# Side-chain edits in a minibinder against a Brevundimonas plasmid stabilization protein

Arginine was the signature residue of this site on a plasmid stabilization protein from Brevundimonas. It recurred along the target's helices, beside an exposed strand and a patch of leucine and isoleucine, so the 88-residue minibinder faced positive charge and nonpolar surface side by side. All structures and binding effects described here were computed, not measured.

Target sequence: MKIRLSLDAIQDRRRVIGFLRGVNPNAARRAGHTITRSIGQLAETPMIGIELDGLRHLYIPFGASGYVVQYRVDADLIVVARIFHALEAR

Starting binder sequence: MSLEEYQKALNEALKNSQNVEIELDMLDYRPAYTAIVAGALVALVEDADADIVVIGAKPLTPETTEAEIEAIKEEFVPVIRKWWEENQ

Backbone model:
């Protein structure tokens, strides 16, 4: 399946990595790669995320917390809508 | 247009909200992206800071087909691998 990242998702990725970069640059680099790798795995297992209110939520463990990817599956396409740190308000 | 100009165009499109759709492909278990920016198909990778940067571009026309776009994506593969080799 093809994976498309929305504008918001790309900006969210920049934001969550940018925040961690200010605290721990090496962790920020690892988080950036971990987020993208986890998104990439959705091509093989698109239904693994927990469905809530018409969107699926993929939790990505990282360190003591993690990230949440909000996505949907449209026929042959996965659309990543948002990316949050697990402790962020939605 | 130079790669620097395509990078600026990508960054502006992201800021200005437009319909920049970024497609992700996992090549050799590493993220590689494509997008259409400023009339070109661009190749994107993650740099050492995990930022998304333009490393290749091929101008398109309104007559460019989906098959031709897929062929350009295949032409990007060695460009992406060379960039990874040089930026380890």
């Amino acid at each position: 399946m093809k994976i498309r990242l929305s504008l918001d998702a790309i900006q969210d990725r920049r934001r969550v990595i940018g925040f961690l970069r200010g605290v721990n640059p090496n962790a920020a680099r690892r988080a950036g790669h971990t987020i993208t790798r986890s998104i990439g795995q959705l091509a093989e297992t698109p239904m693994i995320g927990i469905e809530l209110d018409g969107l699926r939520h993929l939790y990505i463990p990282f360190g003591a917390s993690g990230y949440v990817v909000q996505y949907r599956v449209d026929a042959d396409l996965i659309v990543v809508a948002r990316i949050f740190h697990a402790l962020e308000a939605r | 247009m130079s790669l620097e100009e395509y990078q600026k165009a990508l960054n502006e499109a992201l800021k200005n909200s437009q319909n920049v759709e970024i497609e992700l492909d996992m090549l050799d278990y590493r993220p590689a992206y494509t997008a259409i920016v400023a009339g070109a198909l661009v190749a994107l990778v993650e740099d050492a800071d995990a930022d998304i940067v333009v490393i290749g571009a091929k101008p398109l026309t309104p007559e460019t087909t989906e098959a031709e776009i897929e062929a350009i994506k295949e032409e990007f593969v060695p460009v992406i691998r060379k960039w990874w080799e040089e930026n380890q």

In the starting model, binder Ile22 and Leu24 paired with the target strand through backbone hydrogen bonds to Leu5 and Ile3. The binder's first helix laid Leu14 against target Leu7 and Ile10, while binder Glu46 and Asp51 formed salt bridges with target Arg13 and Arg21, respectively. Each candidate was made from, and compared with, the best design so far, called the reference.

## 1. Ala48Leu + Ile52Val

Ala48Leu + Ile52Val was predicted to be strongly deleterious. In the reference, binder Ala48 sat in a loop and grazed target Arg29, while Ile52, on the fourth binder strand, lightly touched target Ile10, Arg13 and Arg14. The candidate had no reliable bound pose. Such faint contacts did not explain the loss, and neither edit was kept.

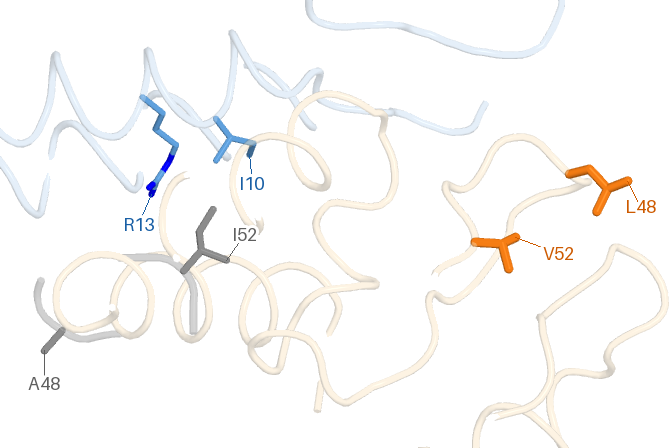
Ala48Leu + Ile52Val overlaid on the reference pose near target Ile10 and Arg13, with old side chains gray, new ones orange and target residues blue. Dashes in these pictures mark polar contacts in a single prediction; some don't hold up in repeat predictions, and the text doesn't count them.

## 2. Ile22Met + Leu60Val

For Ile22Met + Leu60Val, the prediction was also strongly deleterious. Ile22, on the first binder strand, had paired with target Leu5 and rested against Ile10, whereas binder loop residue Leu60 had no lasting contact with the target. The candidate could not be placed with confidence, which left the cause unresolved. The starting design remained the reference.

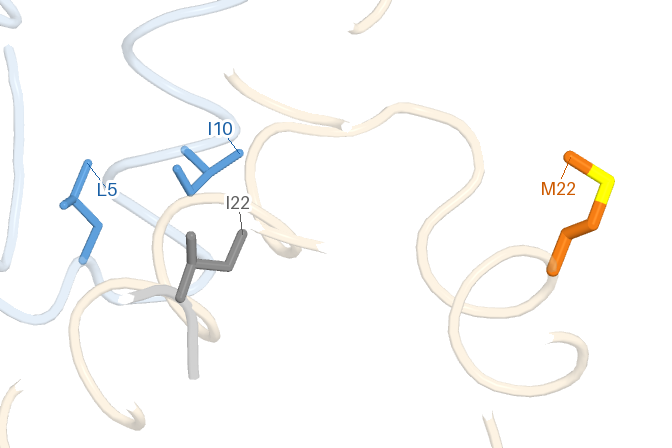
Ile22Met superimposed on the reference pose beside target Leu5 and Ile10.

## 3. Leu14Tyr + Glu21Met

Leu14Tyr + Glu21Met came out as strongly deleterious in the prediction and was dropped. Binder Leu14 had nestled against target Leu7 and Ile10, and binder loop residue Glu21 had formed a salt bridge with target Arg4. No dependable pose emerged. A bulky aromatic ring may have crowded the helix contact, and methionine could not replace the acidic charge, but the two effects were not separable.

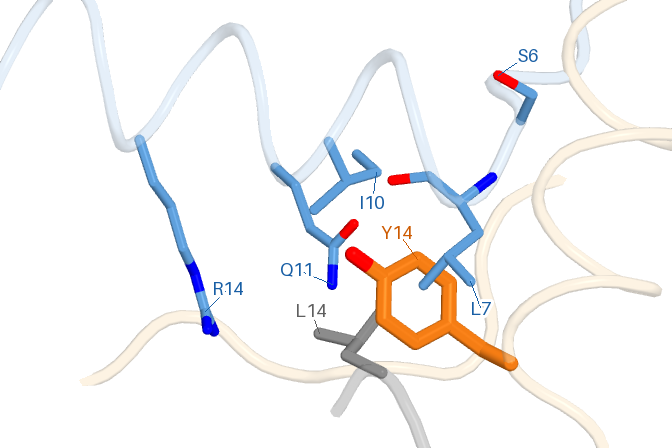
Leu14Tyr overlaid on the reference pose among target Leu7, Ile10, Gln11 and Arg14.

## 4. Glu23Asp

The single edit Glu23Asp was predicted to be strongly deleterious. Binder Glu23 lay between the strand-pairing residues and leaned on target Lys2; with aspartate, no convincing complex formed in the model. Aspartate keeps the charge but is shorter and generally less suited to strands, so reduced reach or a disturbed strand may have been responsible. Glutamate stayed.

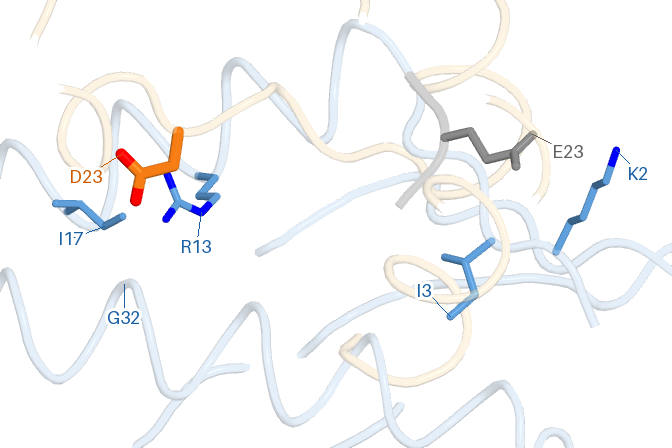
Glu23Asp placed on the reference pose, with target residues including Lys2 and Ile3.

## 5. Ser17Lys + Asp51Asn

Ser17Lys + Asp51Asn was predicted to be deleterious. Binder loop residue 17 remained peripheral, with lysine brushing target Leu7 and Asp8. On the fourth binder strand, Asn51 hydrogen-bonded to target Arg14, replacing the aspartate's salt bridge with Arg21.

Binder Glu23 gained a salt bridge with target Lys2, but hydrogen bonds from binder Asn11, Tyr33 and Glu46 to target Arg14, Thr36 and His33, respectively, disappeared. Both edits made the binder more positive, plausibly a poor match for an arginine-rich surface. Neither was retained.

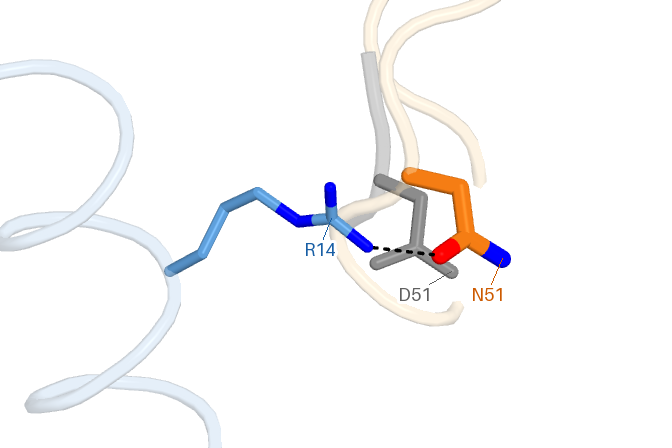
Asp51Asn near target Arg14, with the old binder overlaid on the new pose.

## 6. Leu14Gln + Ile22Met

Leu14Gln + Ile22Met was predicted to be strongly beneficial and became the reference. In the binder helix, Gln14 kept the contact with target Leu7 and the backbone hydrogen bond to Gln11, gave up packing against Ile10, and added a hydrogen bond to Arg14. Binder Met22 preserved both the pairing with target Leu5 and the contact with Ile10.

Elsewhere, binder Ala50 settled against target His33, while binder Asn11 lost its bond to target Arg14 and binder Glu21 its bridge to target Arg4. Neither edit could be credited alone. Since Met22 had also appeared in candidate 2, the accompanying edit evidently mattered.

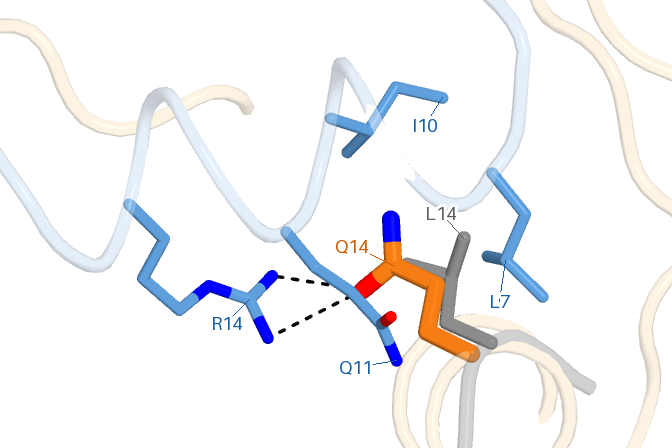
Leu14Gln beside target Leu7, Ile10, Gln11 and Arg14.

## 7. Gln14Ile + Ser17Gly

With Gln14Ile + Ser17Gly, the predicted effect was strongly beneficial, and both edits were carried forward. Binder Ile14 packed against target Ile10 and Arg14 in place of Leu7, losing glutamine's hydrogen bond to Arg14 but keeping the backbone bond to Gln11. Binder Gly17 only skimmed target Leu7 and Gln11.

The hydrogen bond from binder Asn11 to target Arg14 returned, and binder Glu21 lay against target Arg4 with its salt bridge restored. Arginine has a hydrocarbon stem beneath its charged tip, so isoleucine may have covered the stem while leaving the tip to a polar partner. Glycine may also have eased the turn after the helix.

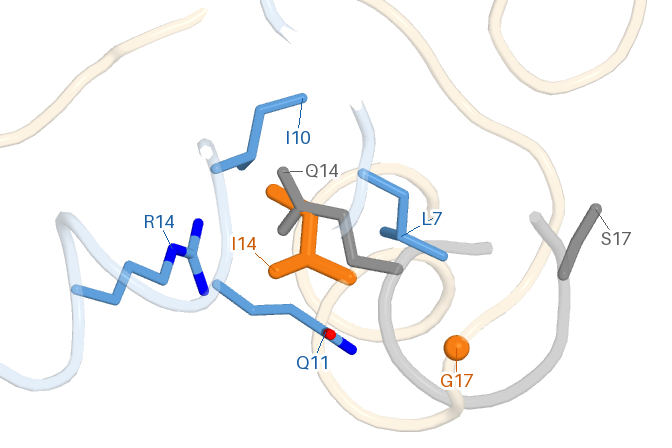
Gln14Ile + Ser17Gly facing target Leu7, Ile10, Gln11 and Arg14.

## 8. Asp47Asn

Asp47Asn was predicted to be strongly deleterious and was discarded. Asp47, on the third binder strand, had made only glancing contact with target His33, yet the similarly sized amide yielded no trustworthy pose. Direct contacts did not account for this. The charge may have supported the binder's fold or a longer-range attraction to the basic target.

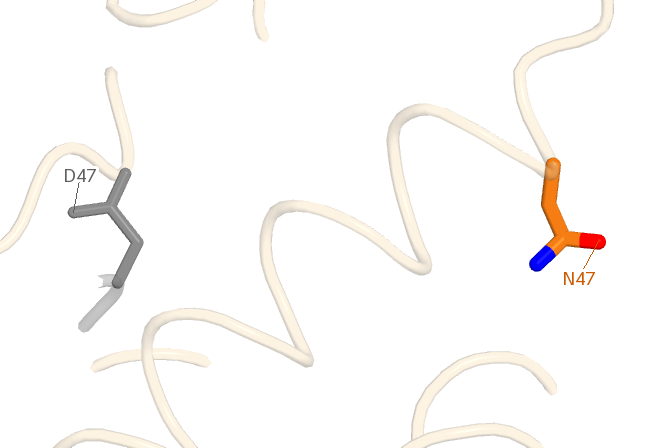
Asp47Asn overlaid on the reference pose, with no target residue near enough to be drawn.

## 9. Tyr33Phe

The prediction for Tyr33Phe was beneficial, making this candidate the reference. On the second binder strand, Tyr33 had hydrogen-bonded to target Thr36, and Phe33 packed against that residue instead. Binder Glu46 gained packing with target His33, while binder Leu24 lost its contact with target Thr36.

Threonine offers a methyl group as well as a hydroxyl. This isolated edit suggested that a nonpolar ring suited the spot better, perhaps because the tyrosine's hydrogen bond did not repay the cost of taking its hydroxyl out of water.

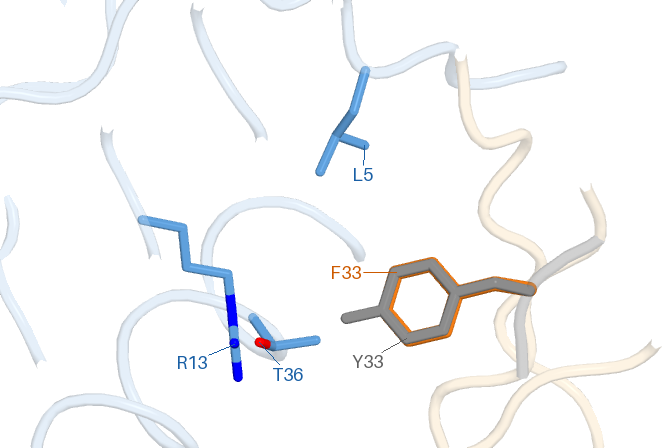
Tyr33Phe with target Leu5, Arg13 and Thr36.

## 10. Ala48Glu

Ala48Glu was predicted to be neutral. By this stage, binder Ala48 made a backbone hydrogen bond to target His33, and glutamate made the same bond. The new carboxylate found no salt-bridge partner, suggesting that extra negative charge alone was not enough to help. The reference kept alanine.

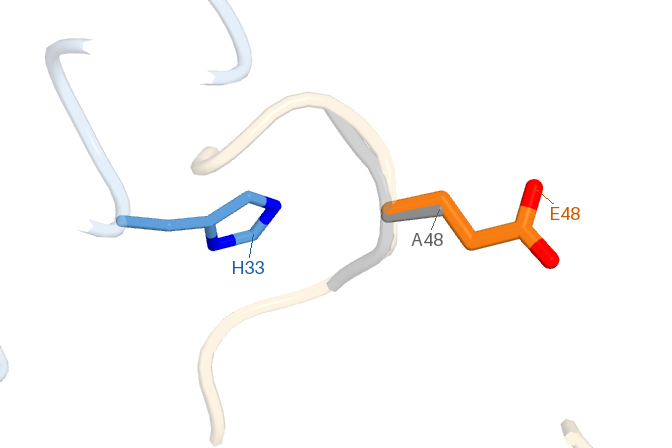
Ala48Glu next to target His33.

## 11. Asp51Glu

A neutral effect was also predicted for Asp51Glu. Either acid at binder position 51 formed a salt bridge with target Arg21, whose long, flexible side chain probably accommodated the added methylene. This contrasted with the sensitivity to acid length at binder position 23. Asp51 stayed in the reference.

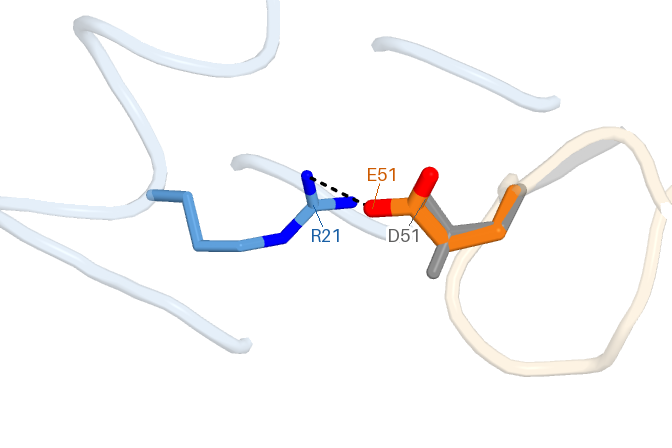
Asp51Glu opposite target Arg21.

## 12. Asn11Asp + Glu23Val

Asn11Asp + Glu23Val was predicted to be strongly deleterious and was not kept. Asn11, in the first binder helix, had hydrogen-bonded to target Arg14, while binder Glu23 now only skirted target Lys2, Ile3 and Arg4. The candidate gave no credible pose. The result echoed candidate 4, but valine generally favors strands, so strand preference alone could not explain both losses.

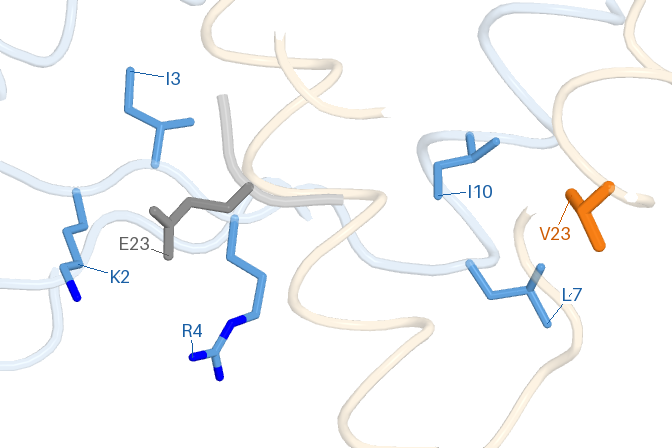
Glu23Val superimposed on the reference pose, with target residues including Lys2, Ile3 and Arg4.

## 13. Leu24Arg + Asp49Ser

For Leu24Arg + Asp49Ser, a strongly deleterious effect was predicted, and the reference stood. Binder Leu24 had fitted among target Ile3, Leu5 and Ile39. Binder loop residue Asp49 had made a salt bridge with target Arg29 and a backbone hydrogen bond to Arg21.

The candidate's placement was uncertain. Putting a positive charge into a nonpolar patch and removing an arginine's acidic partner were both plausible costs, and either could have dominated.

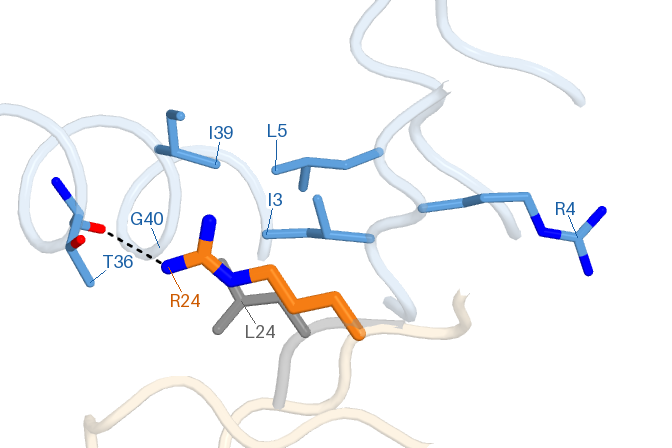
Leu24Arg with target residues including Ile3, Leu5, Thr36 and Ile39.

## 14. Asn11Glu

Asn11Glu was predicted to be neutral and was not adopted. Binder Glu11 only grazed target Arg14, where asparagine had made a hydrogen bond, and binder Ile14 lost the packing against target Gln11 that it had in the reference. That hydrogen bond therefore seemed dispensable, although the added charge may have offset its loss.

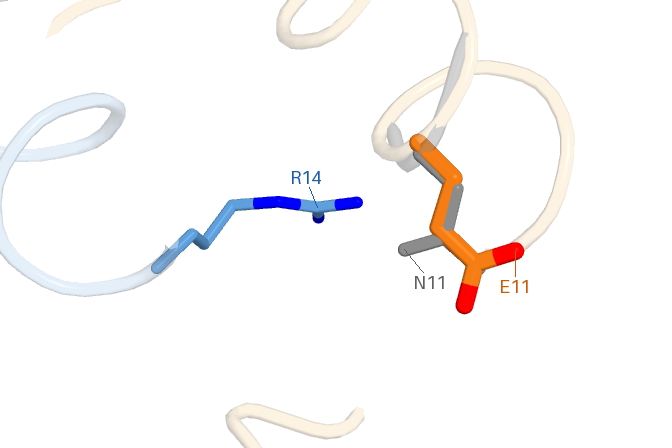
Asn11Glu near target Arg14.

## 15. Asn11Asp + Leu60Val

The pair Asn11Asp + Leu60Val was neutral in the prediction, leaving the reference unchanged. Binder Asp11 turned the hydrogen bond with target Arg14 into a salt bridge, while binder Ile14 again lost its packing against target Gln11. Binder position 60 still made no steady target contact.

Tolerance of Asp11 here pointed to Glu23Val as the likelier cause of the loss in candidate 12. Candidate 2 remained unexplained, since each of its edits had now been tolerated in another setting.

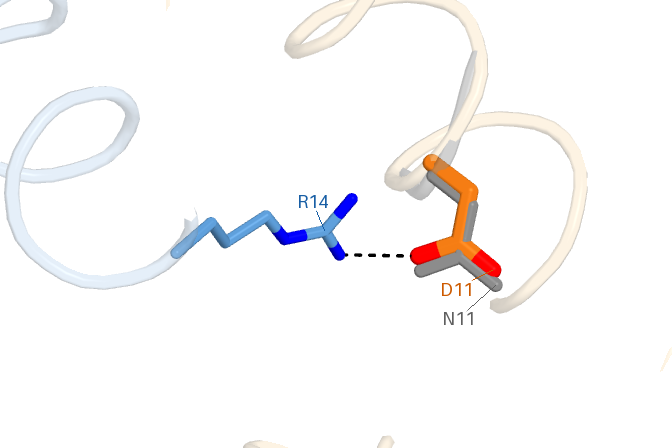
Asn11Asp beside target Arg14.

## 16. Asn19Asp

Asn19Asp was predicted to be neutral and was not carried forward. Both side chains at this binder loop position made only marginal contact with target Leu7, which offered no charged partner for the acid.

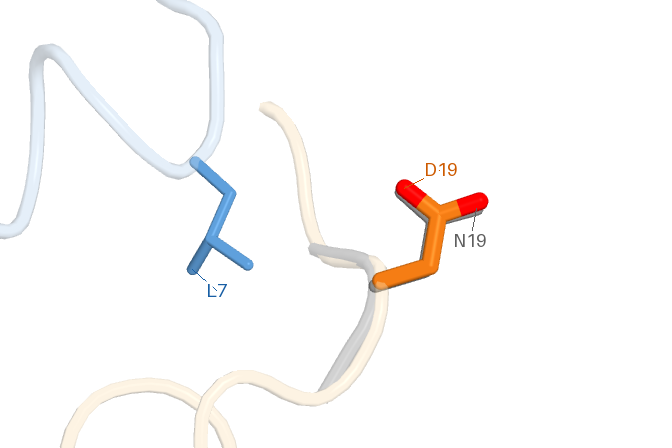
Asn19Asp alongside target Leu7.

## The best design

Candidate 9 was the best overall, ranking far above the start in the predictions. Relative to the starting binder, it carried Leu14Ile + Ser17Gly + Ile22Met + Tyr33Phe, and its interface was modelled with confidence.

Final binder sequence: MSLEEYQKALNEAIKNGQNVEMELDMLDYRPAFTAIVAGALVALVEDADADIVVIGAKPLTPETTEAEIEAIKEEFVPVIRKWWEENQ

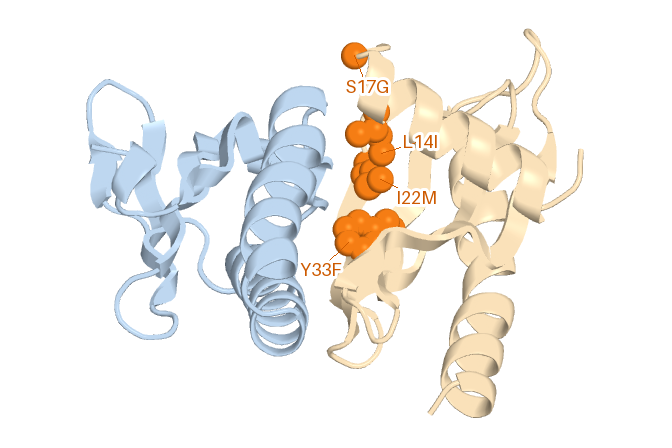
The whole final complex, with the target pale blue, the binder pale orange and side chains that differ from the start as orange spheres.

## What this target wants from a binder

The predictions favored a paired strand surrounded by nonpolar packing. Binder Val20, Met22 and Leu24 made backbone hydrogen bonds to target Leu7, Leu5 and Ile3. Binder Met22 and Ile14 covered target Ile10, binder Leu24 filled the patch by target Ile39, and binder Phe33 met target Thr36. Of the retained edits, only Phe33 was tested alone; Met22 arrived in one pair, and Ile14 with Gly17 in another.

Around this core, the favored design set acids against arginines: binder Glu21, Glu46, Asp49 and Asp51 faced target Arg4, Arg13, Arg29 and Arg21, respectively. Either acid served at binder position 51, while new acids at 11, 19 and 48 brought no predicted gain.

The clearest changes to avoid in the binder were shortening Glu23 and neutralizing Asp47, despite their modest contacts. Paired edits also cautioned, less directly, against an aromatic ring at 14, a positive charge at 24, valine at 23, leucine at 48 combined with valine at 52, and removal of the acids that met the target's arginines.